Changing a small binder, mutation by mutation, against an ArsR-family regulator

The target is a transcriptional regulator of the ArsR family from Bacillota, and the sequence used may be one domain of it.

Target sequence: MLDTNHETCCNVVHEDAVNDCVEQLSDSVVERLSETFKVLADPTRIRILYNLSKRELCVCDLAEILGMTQSAVSHQLRYLKALRLVKSRREGNTVYYRHDDAHTMGLLQMAIDHATHIGAERGNIE

Starting design, a 91-residue minibinder: SFQPLYFTNEEAKAKMAELIEQLRASTDPDEAERLADDIFGLAFVLYERETDSDKKARIGELLDQADALQHQQDYSGAADVFEQILAVARQ

All the structures described here, and every statement about binding, come from a structure prediction model; nothing was measured in a laboratory.

Taken on its own, F to M at position 44 appears to be binding-neutral in the predictions. This residue sits on the binder's second helix, where the phenylalanine lay against H75 and Y79, two residues on a helix of the target. The methionine kept the contact with Y79 and lost the one with H75. Methionine is also greasy and fairly large, which may be why so little changed. The working design kept its phenylalanine.

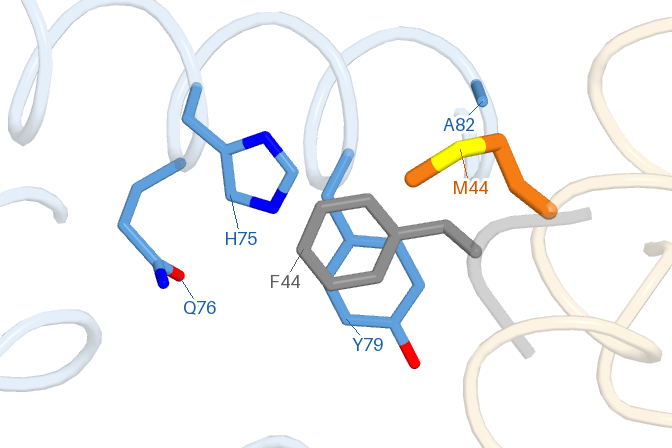
F to M at position 44, with the old side chain in gray, the new one in orange and the target's H75, Q76, Y79 and A82 in blue. Here and below, any dashes link polar atoms that lie close in one sampled model; a bond that most other predictions lack is treated as absent in the text.

With L to M at position 63, predicted binding holds steady. L63, on the binder's third helix, had no lasting contact with the target, and the methionine only grazed the target's Y79. The modelled pose shifted a little. The binder's F40 now met A82, F44 met L83 and R49 met E35, while P4 lost L83 and V45 lost Y79. Those gains and losses may roughly cancel. The mutation was not carried forward.

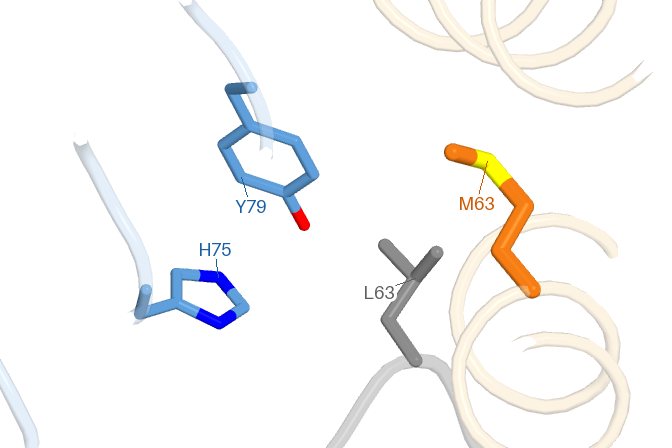
L to M at position 63, shown with the target's H75 and Y79.

The predicted affinity of the variant with L to Y at position 5 and F to D at position 44, set against the working design, comes out far behind. L5, in the binder's opening loop, had nestled against the target's E35, V39 and L83, and F44 against H75 and Y79. The model could not settle on a reliable placement for this variant, so its new contacts can't be read. A charged aspartate is a poor replacement for a greasy ring, which probably hurt, but the two mutations were not separated. Both were dropped.

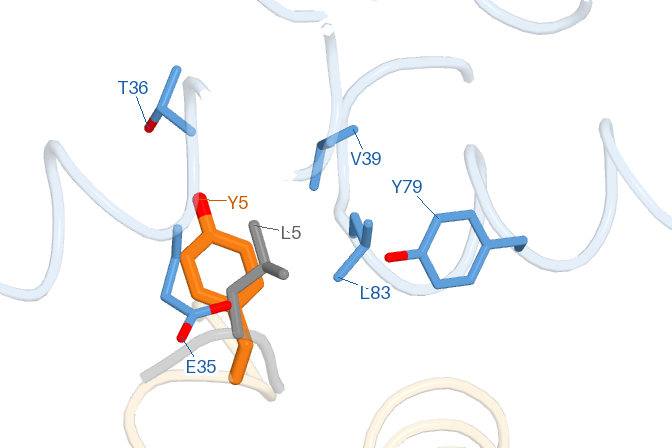
L to Y at position 5, shown with the target's E35, T36, V39, Y79 and L83.

The L to H variant at position 5 is a keeper: it is predicted to bind the target better. The leucine had touched E35, V39 and L83. The histidine held on to E35 and V39, gave up L83 and formed a hydrogen bond to the target's Y79. Elsewhere, the binder's D37 came to rest against K81, F40 against H75 and F44 against Q76. Histidine can offer both a flat ring and a polar group, which plausibly suits a spot with greasy and polar neighbors. The working design now carried H5.

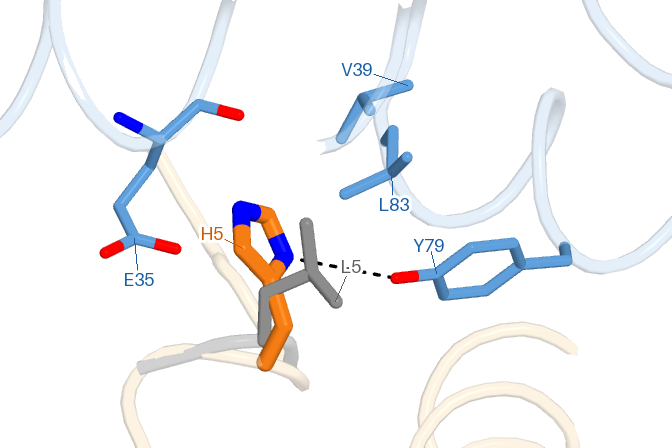
L to H at position 5, with the old binder laid onto the new pose, near the target's E35, V39, Y79 and L83.

Predicted binding of the target by this binder after D to W at position 37 deteriorated badly. D37 is on the second helix, where its negative charge formed salt bridges with two positive residues of the target, R78 and K81. The model gave no dependable pose with tryptophan there. The likeliest reason is the lost charge: tryptophan is large and neutral, and cannot pair with an arginine or a lysine as an acid does. The aspartate stayed.

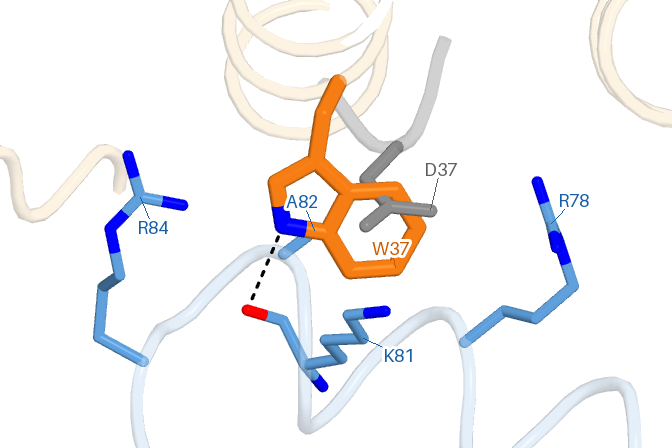
D to W at position 37, shown with the target's R78, K81, A82 and R84.

Taken on its own, F to L at position 40 appears to disfavor binding strongly, as predicted. The phenylalanine, also on the second helix, had lain against the target's H75 and R78. With leucine, the model no longer found a pose it could stand behind, so what replaced those contacts is unknown. Leucine is greasy too, but it is smaller and has no aromatic ring, so it probably covers these two residues less well. F40 remained in the working design.

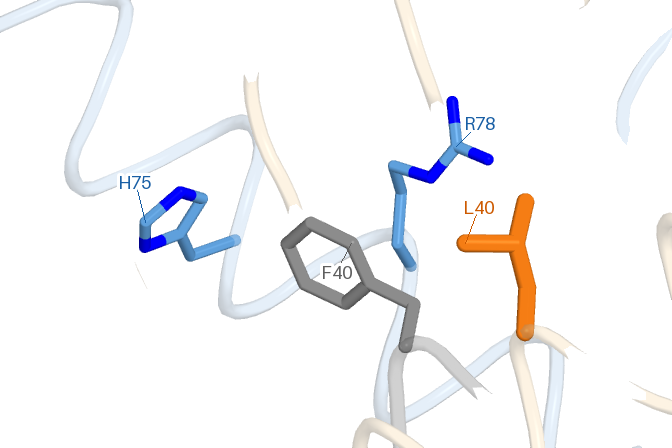
F to L at position 40, shown with the target's H75 and R78.

With D to S at position 64 and Q to Y at position 70, predicted binding weakens greatly. Both residues are on the third helix. D64 had hydrogen bonds to the target's S71 and H75, and Q70 rested on R78. No trustworthy pose came back for the pair. Serine is shorter than aspartate and uncharged, so it may be a weaker partner for H75, but the tyrosine could equally be to blame. Neither mutation was kept.

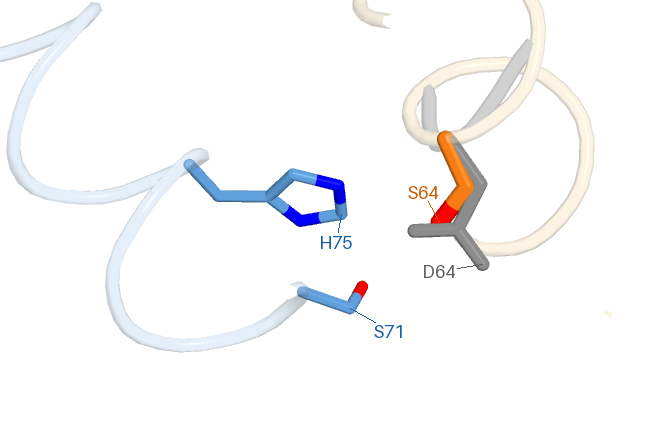
D to S at position 64, laid onto the earlier design's pose, near the target's S71 and H75.

The predicted affinity of the G to W variant at position 60, set against the working design, comes out ahead. Glycine has no side chain, and G60, on the third helix, had only slight contact with the target's H75. The tryptophan lay across both A72 and H75. Alongside it, the binder's R49 formed a salt bridge with E35, and D64 pressed closer to H75. A broad aromatic side chain probably covers surface that glycine left open. W60 joined H5 in the working design.

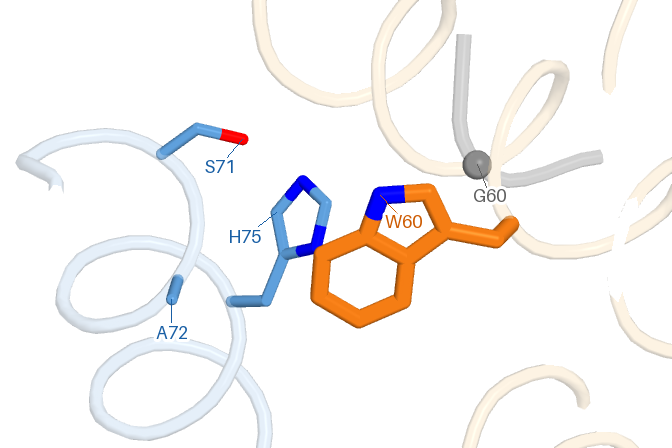
G to W at position 60, shown with the target's S71, A72 and H75.

The variant with F to L at position 40 and D to P at position 64 is a drop: it is predicted to bind the target far worse. F40 had been touching H75 and R78, while D64 had hydrogen bonds to S71 and H75 and lay against H75. The model offered no reliable pose for the pair. The same leucine had already proved very costly by itself, before W60 was added, so it may account for much of the loss. What the proline contributed can't be told. The working design was unchanged.

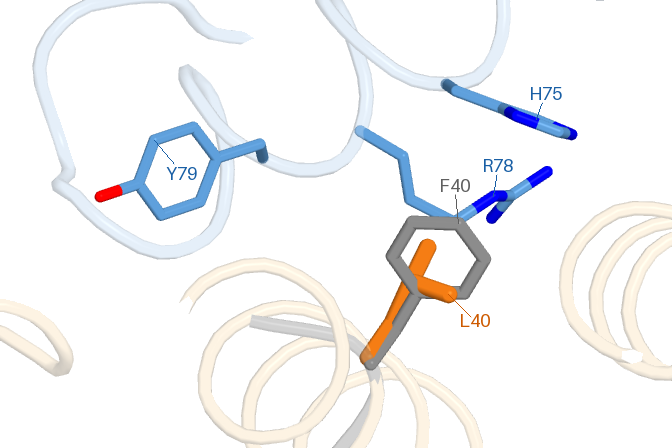
F to L at position 40, laid onto the earlier design's pose, near the target's H75, R78 and Y79.

Predicted binding of the target by this binder after D to Y at position 37 and F to Y at position 40 deteriorated severely. The aspartate had been paired with the positive R78 and K81, and the phenylalanine had rested on H75 and R78. Again the model was unsure where the binder belonged. Tyrosine at 37 removes the negative charge, just as tryptophan did, and that is the likelier source of the trouble. Whether tyrosine would be tolerated at 40 stays open. Both original residues were retained.

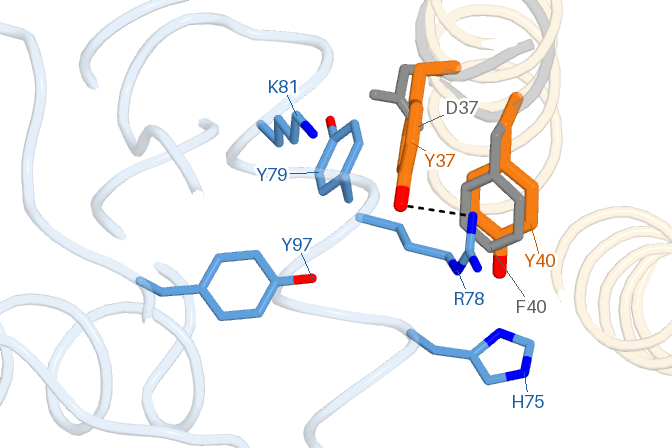
D to Y at position 37 and F to Y at position 40, shown with the target's H75, R78, Y79, K81 and Y97.

Taken together, E to K at position 48 and L to A at position 63 appear to disfavor binding by a wide margin, according to the predictions. E48, on the second helix, formed a salt bridge with the target's R45, although it also sat near D42, which has the same negative charge. L63 only brushed H75. The variant had no dependable pose. Lysine would set a positive charge near the positive R45, a plausible cause of the loss, though the alanine was never tested alone. Neither mutation was adopted.

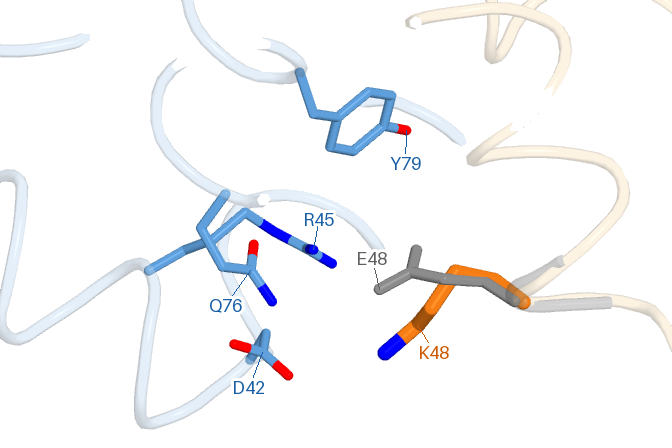
E to K at position 48, laid onto the earlier design's pose, near the target's D42, R45, Q76 and Y79.

With F to W at position 40 and Q to L at position 70, predicted binding improves. The phenylalanine had touched H75 and R78. The tryptophan kept both, added Y79, and its side chain made a hydrogen bond to the backbone of H75. L70 rested on R78 just as Q70 had. The binder's D67 also came up against R78, while D37 lost its salt bridge with that residue. Tryptophan's larger ring, with its polar NH group, may explain part of the gain, but the two mutations arrived together. Both went into the working design.

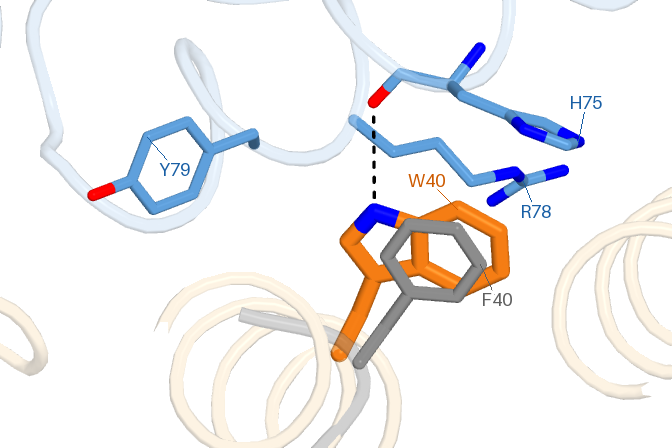
F to W at position 40, shown with the target's H75, R78 and Y79.

The predicted affinity of the variant with H to F at position 71 and E to Q at position 83, set against the working design, comes out ahead. H71, on the third helix, had made only light contact with R78 and R90. F71 lay against V95, on a strand of the target, and its backbone formed a hydrogen bond to R90. Position 83, on the fourth helix, had no steady contact before or after. Nearby, the binder's Q73 settled against R90. A greasy ring meeting a greasy valine is a sensible reason for the gain, though the pair was not split. Both mutations were carried forward.

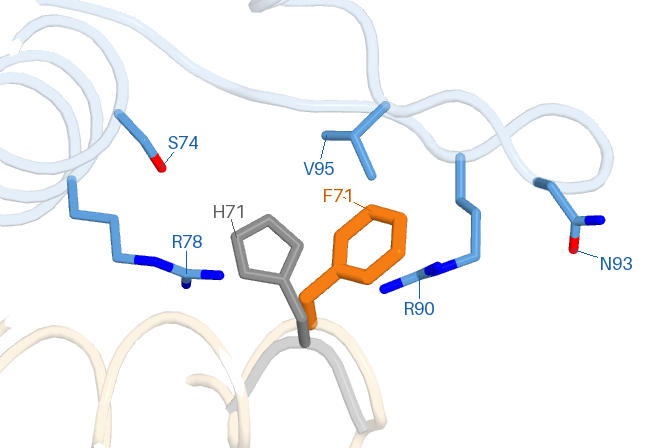
H to F at position 71, shown with the target's S74, R78, R90, N93 and V95.

The variant with E to Q at position 21 and Q to E at position 73 brings no gain and no loss in predicted binding. Position 21, on the first helix, did not steadily touch the target with either residue. Q73, in a loop, had rested on R90, and the glutamate that replaced it only skimmed that arginine. An acid near an arginine might be expected to help, but here no firm pairing formed. The working design stayed as it was.

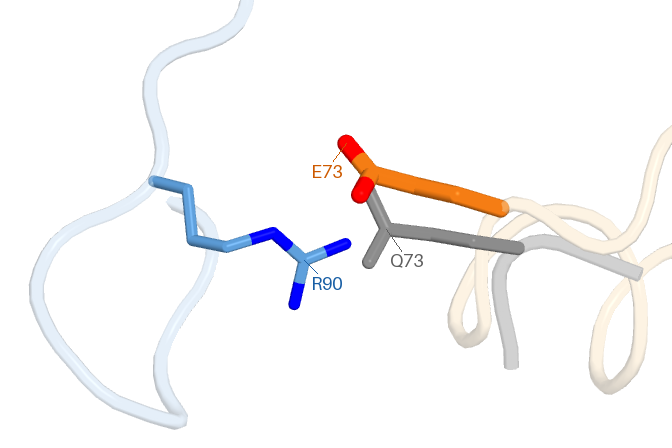
Q to E at position 73, shown with the target's R90.

Predicted binding of the target by this binder after L to Q at position 70 deteriorated sharply. L70 had rested on R78, and the glutamine formed a hydrogen bond to it instead. The binder's D37 regained a salt bridge with R78, P4 reached A82 and F71 touched R90. Against that, W40 lost its hydrogen bond to the backbone of H75, F44 lost Q76 and D67 lost H75. Swapping a greasy side chain for a polar one may have disturbed those neighbors, although the contacts alone don't fully explain so large a drop. The leucine stayed.

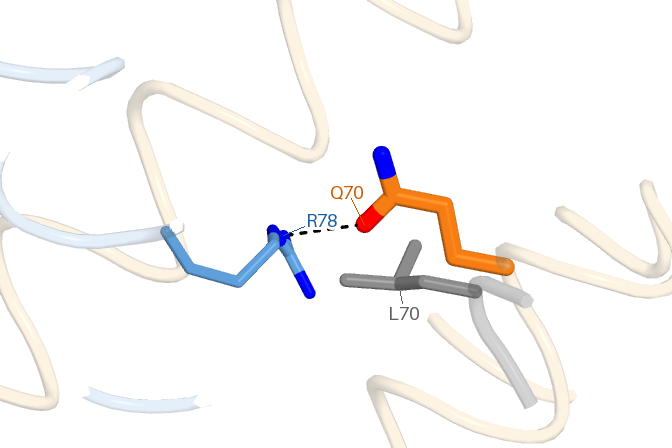
L to Q at position 70, shown with the target's R78.

Taken on its own, E to Y at position 48 appears to disfavor binding in the predictions, plainly though not drastically. The glutamate had its salt bridge with the target's R45, despite the like charge of D42 close by. The tyrosine made no steady contact with the target at all. Losing the charge that paired with R45 is the probable reason. E48 was kept.

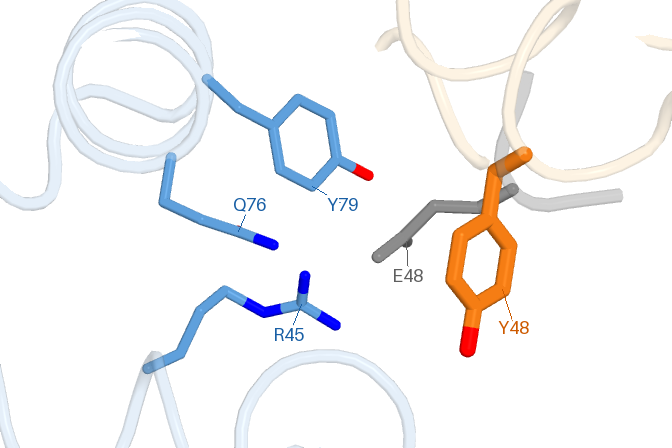
E to Y at position 48, shown with the target's R45, Q76 and Y79.

With Q to E at position 73, this time without any other mutation, predicted binding holds steady. The glutamine had rested on R90, and the glutamate formed a salt bridge with it. Opposite charges do suit each other, yet the new pairing brought no predicted benefit, and the contacts don't show why. The glutamine remained in the working design.

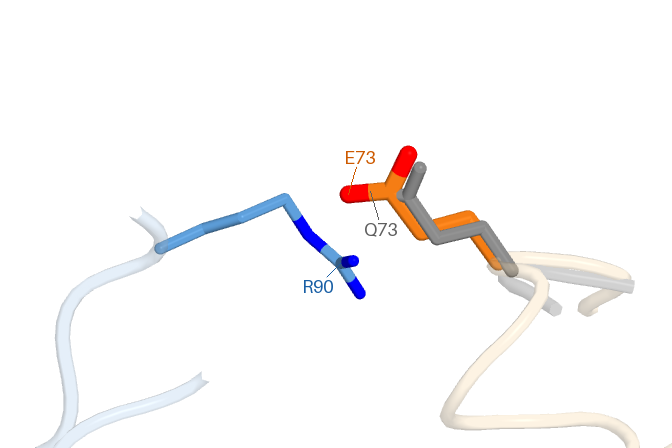
Q to E at position 73 as a single mutation, shown with the target's R90.

The predicted affinity of the F to I variant at position 2, set against the working design, comes out even. F2, in the opening loop, was only lightly in touch with the target's A82 and R84, and the isoleucine kept a light touch on A82 alone. With so little contact to begin with, there was probably little to lose. The phenylalanine stayed.

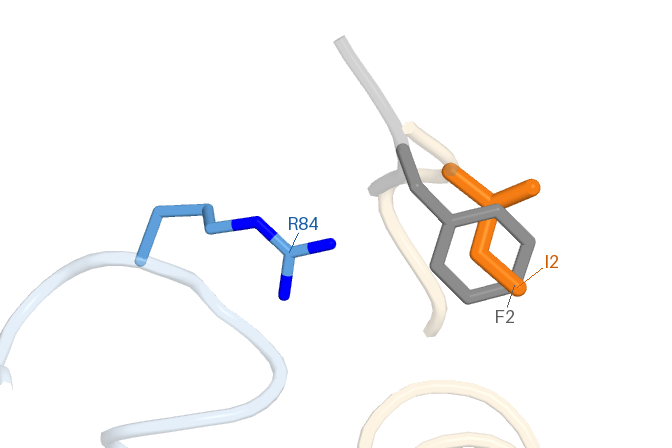
F to I at position 2, shown with the target's R84.

The best design overall is therefore the one that took on H5, W60, W40, L70, F71 and Q83. It is predicted to bind far better than the starting design, and the model is confident in its interface.

Final design: SFQPHYFTNEEAKAKMAELIEQLRASTDPDEAERLADDIWGLAFVLYERETDSDKKARIWELLDQADALLFQQDYSGAADVFQQILAVARQ

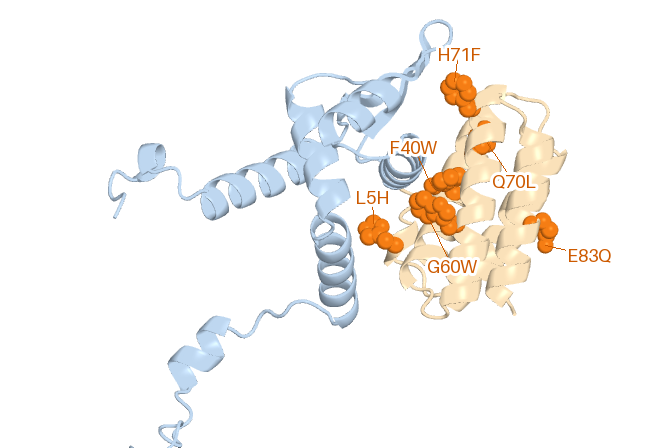
The whole final complex, with the target in pale blue, the binder in pale orange and the side chains that differ from the start as orange spheres.

The predictions favor a binder that lays broad aromatic side chains along the target helix holding A72, H75, R78 and Y79. Position 60 favors tryptophan over glycine. Position 40 favors a large ring: leucine was far worse than phenylalanine, and tryptophan did well, though it arrived together with L70. At position 70, leucine is strongly preferred to glutamine once W40 is in place. Position 44 tolerates methionine as well as phenylalanine, while aspartate there was seen only in a failed pair.

The second need is negative charge facing the target's positive residues. D37 pairs with K81, and both replacements that removed its charge did very badly, one of them alone. E48 pairs with R45, and losing it was costly. D64 and D67 reach H75 and R78 in the final model, but D64 was changed only alongside other mutations and D67 never was, so their importance is inferred from their contacts.

At the edges, position 5 favors histidine over leucine beside E35 and V39. The hydrogen bond to Y79 seen when it first appeared is absent from the final model, so that bond may not be the reason. Position 71 seems to suit phenylalanine against V95, with the caution that Q83 came with it. Positions 2, 63 and 73 accepted the single changes tried, so they look like poor places to seek large gains.

What to avoid, as far as these predictions go, is removing the acids at 37 and 48, shrinking the ring at 40, or putting a polar glutamine back at 70. An added salt bridge is no guarantee either, as the one between E73 and R90 showed.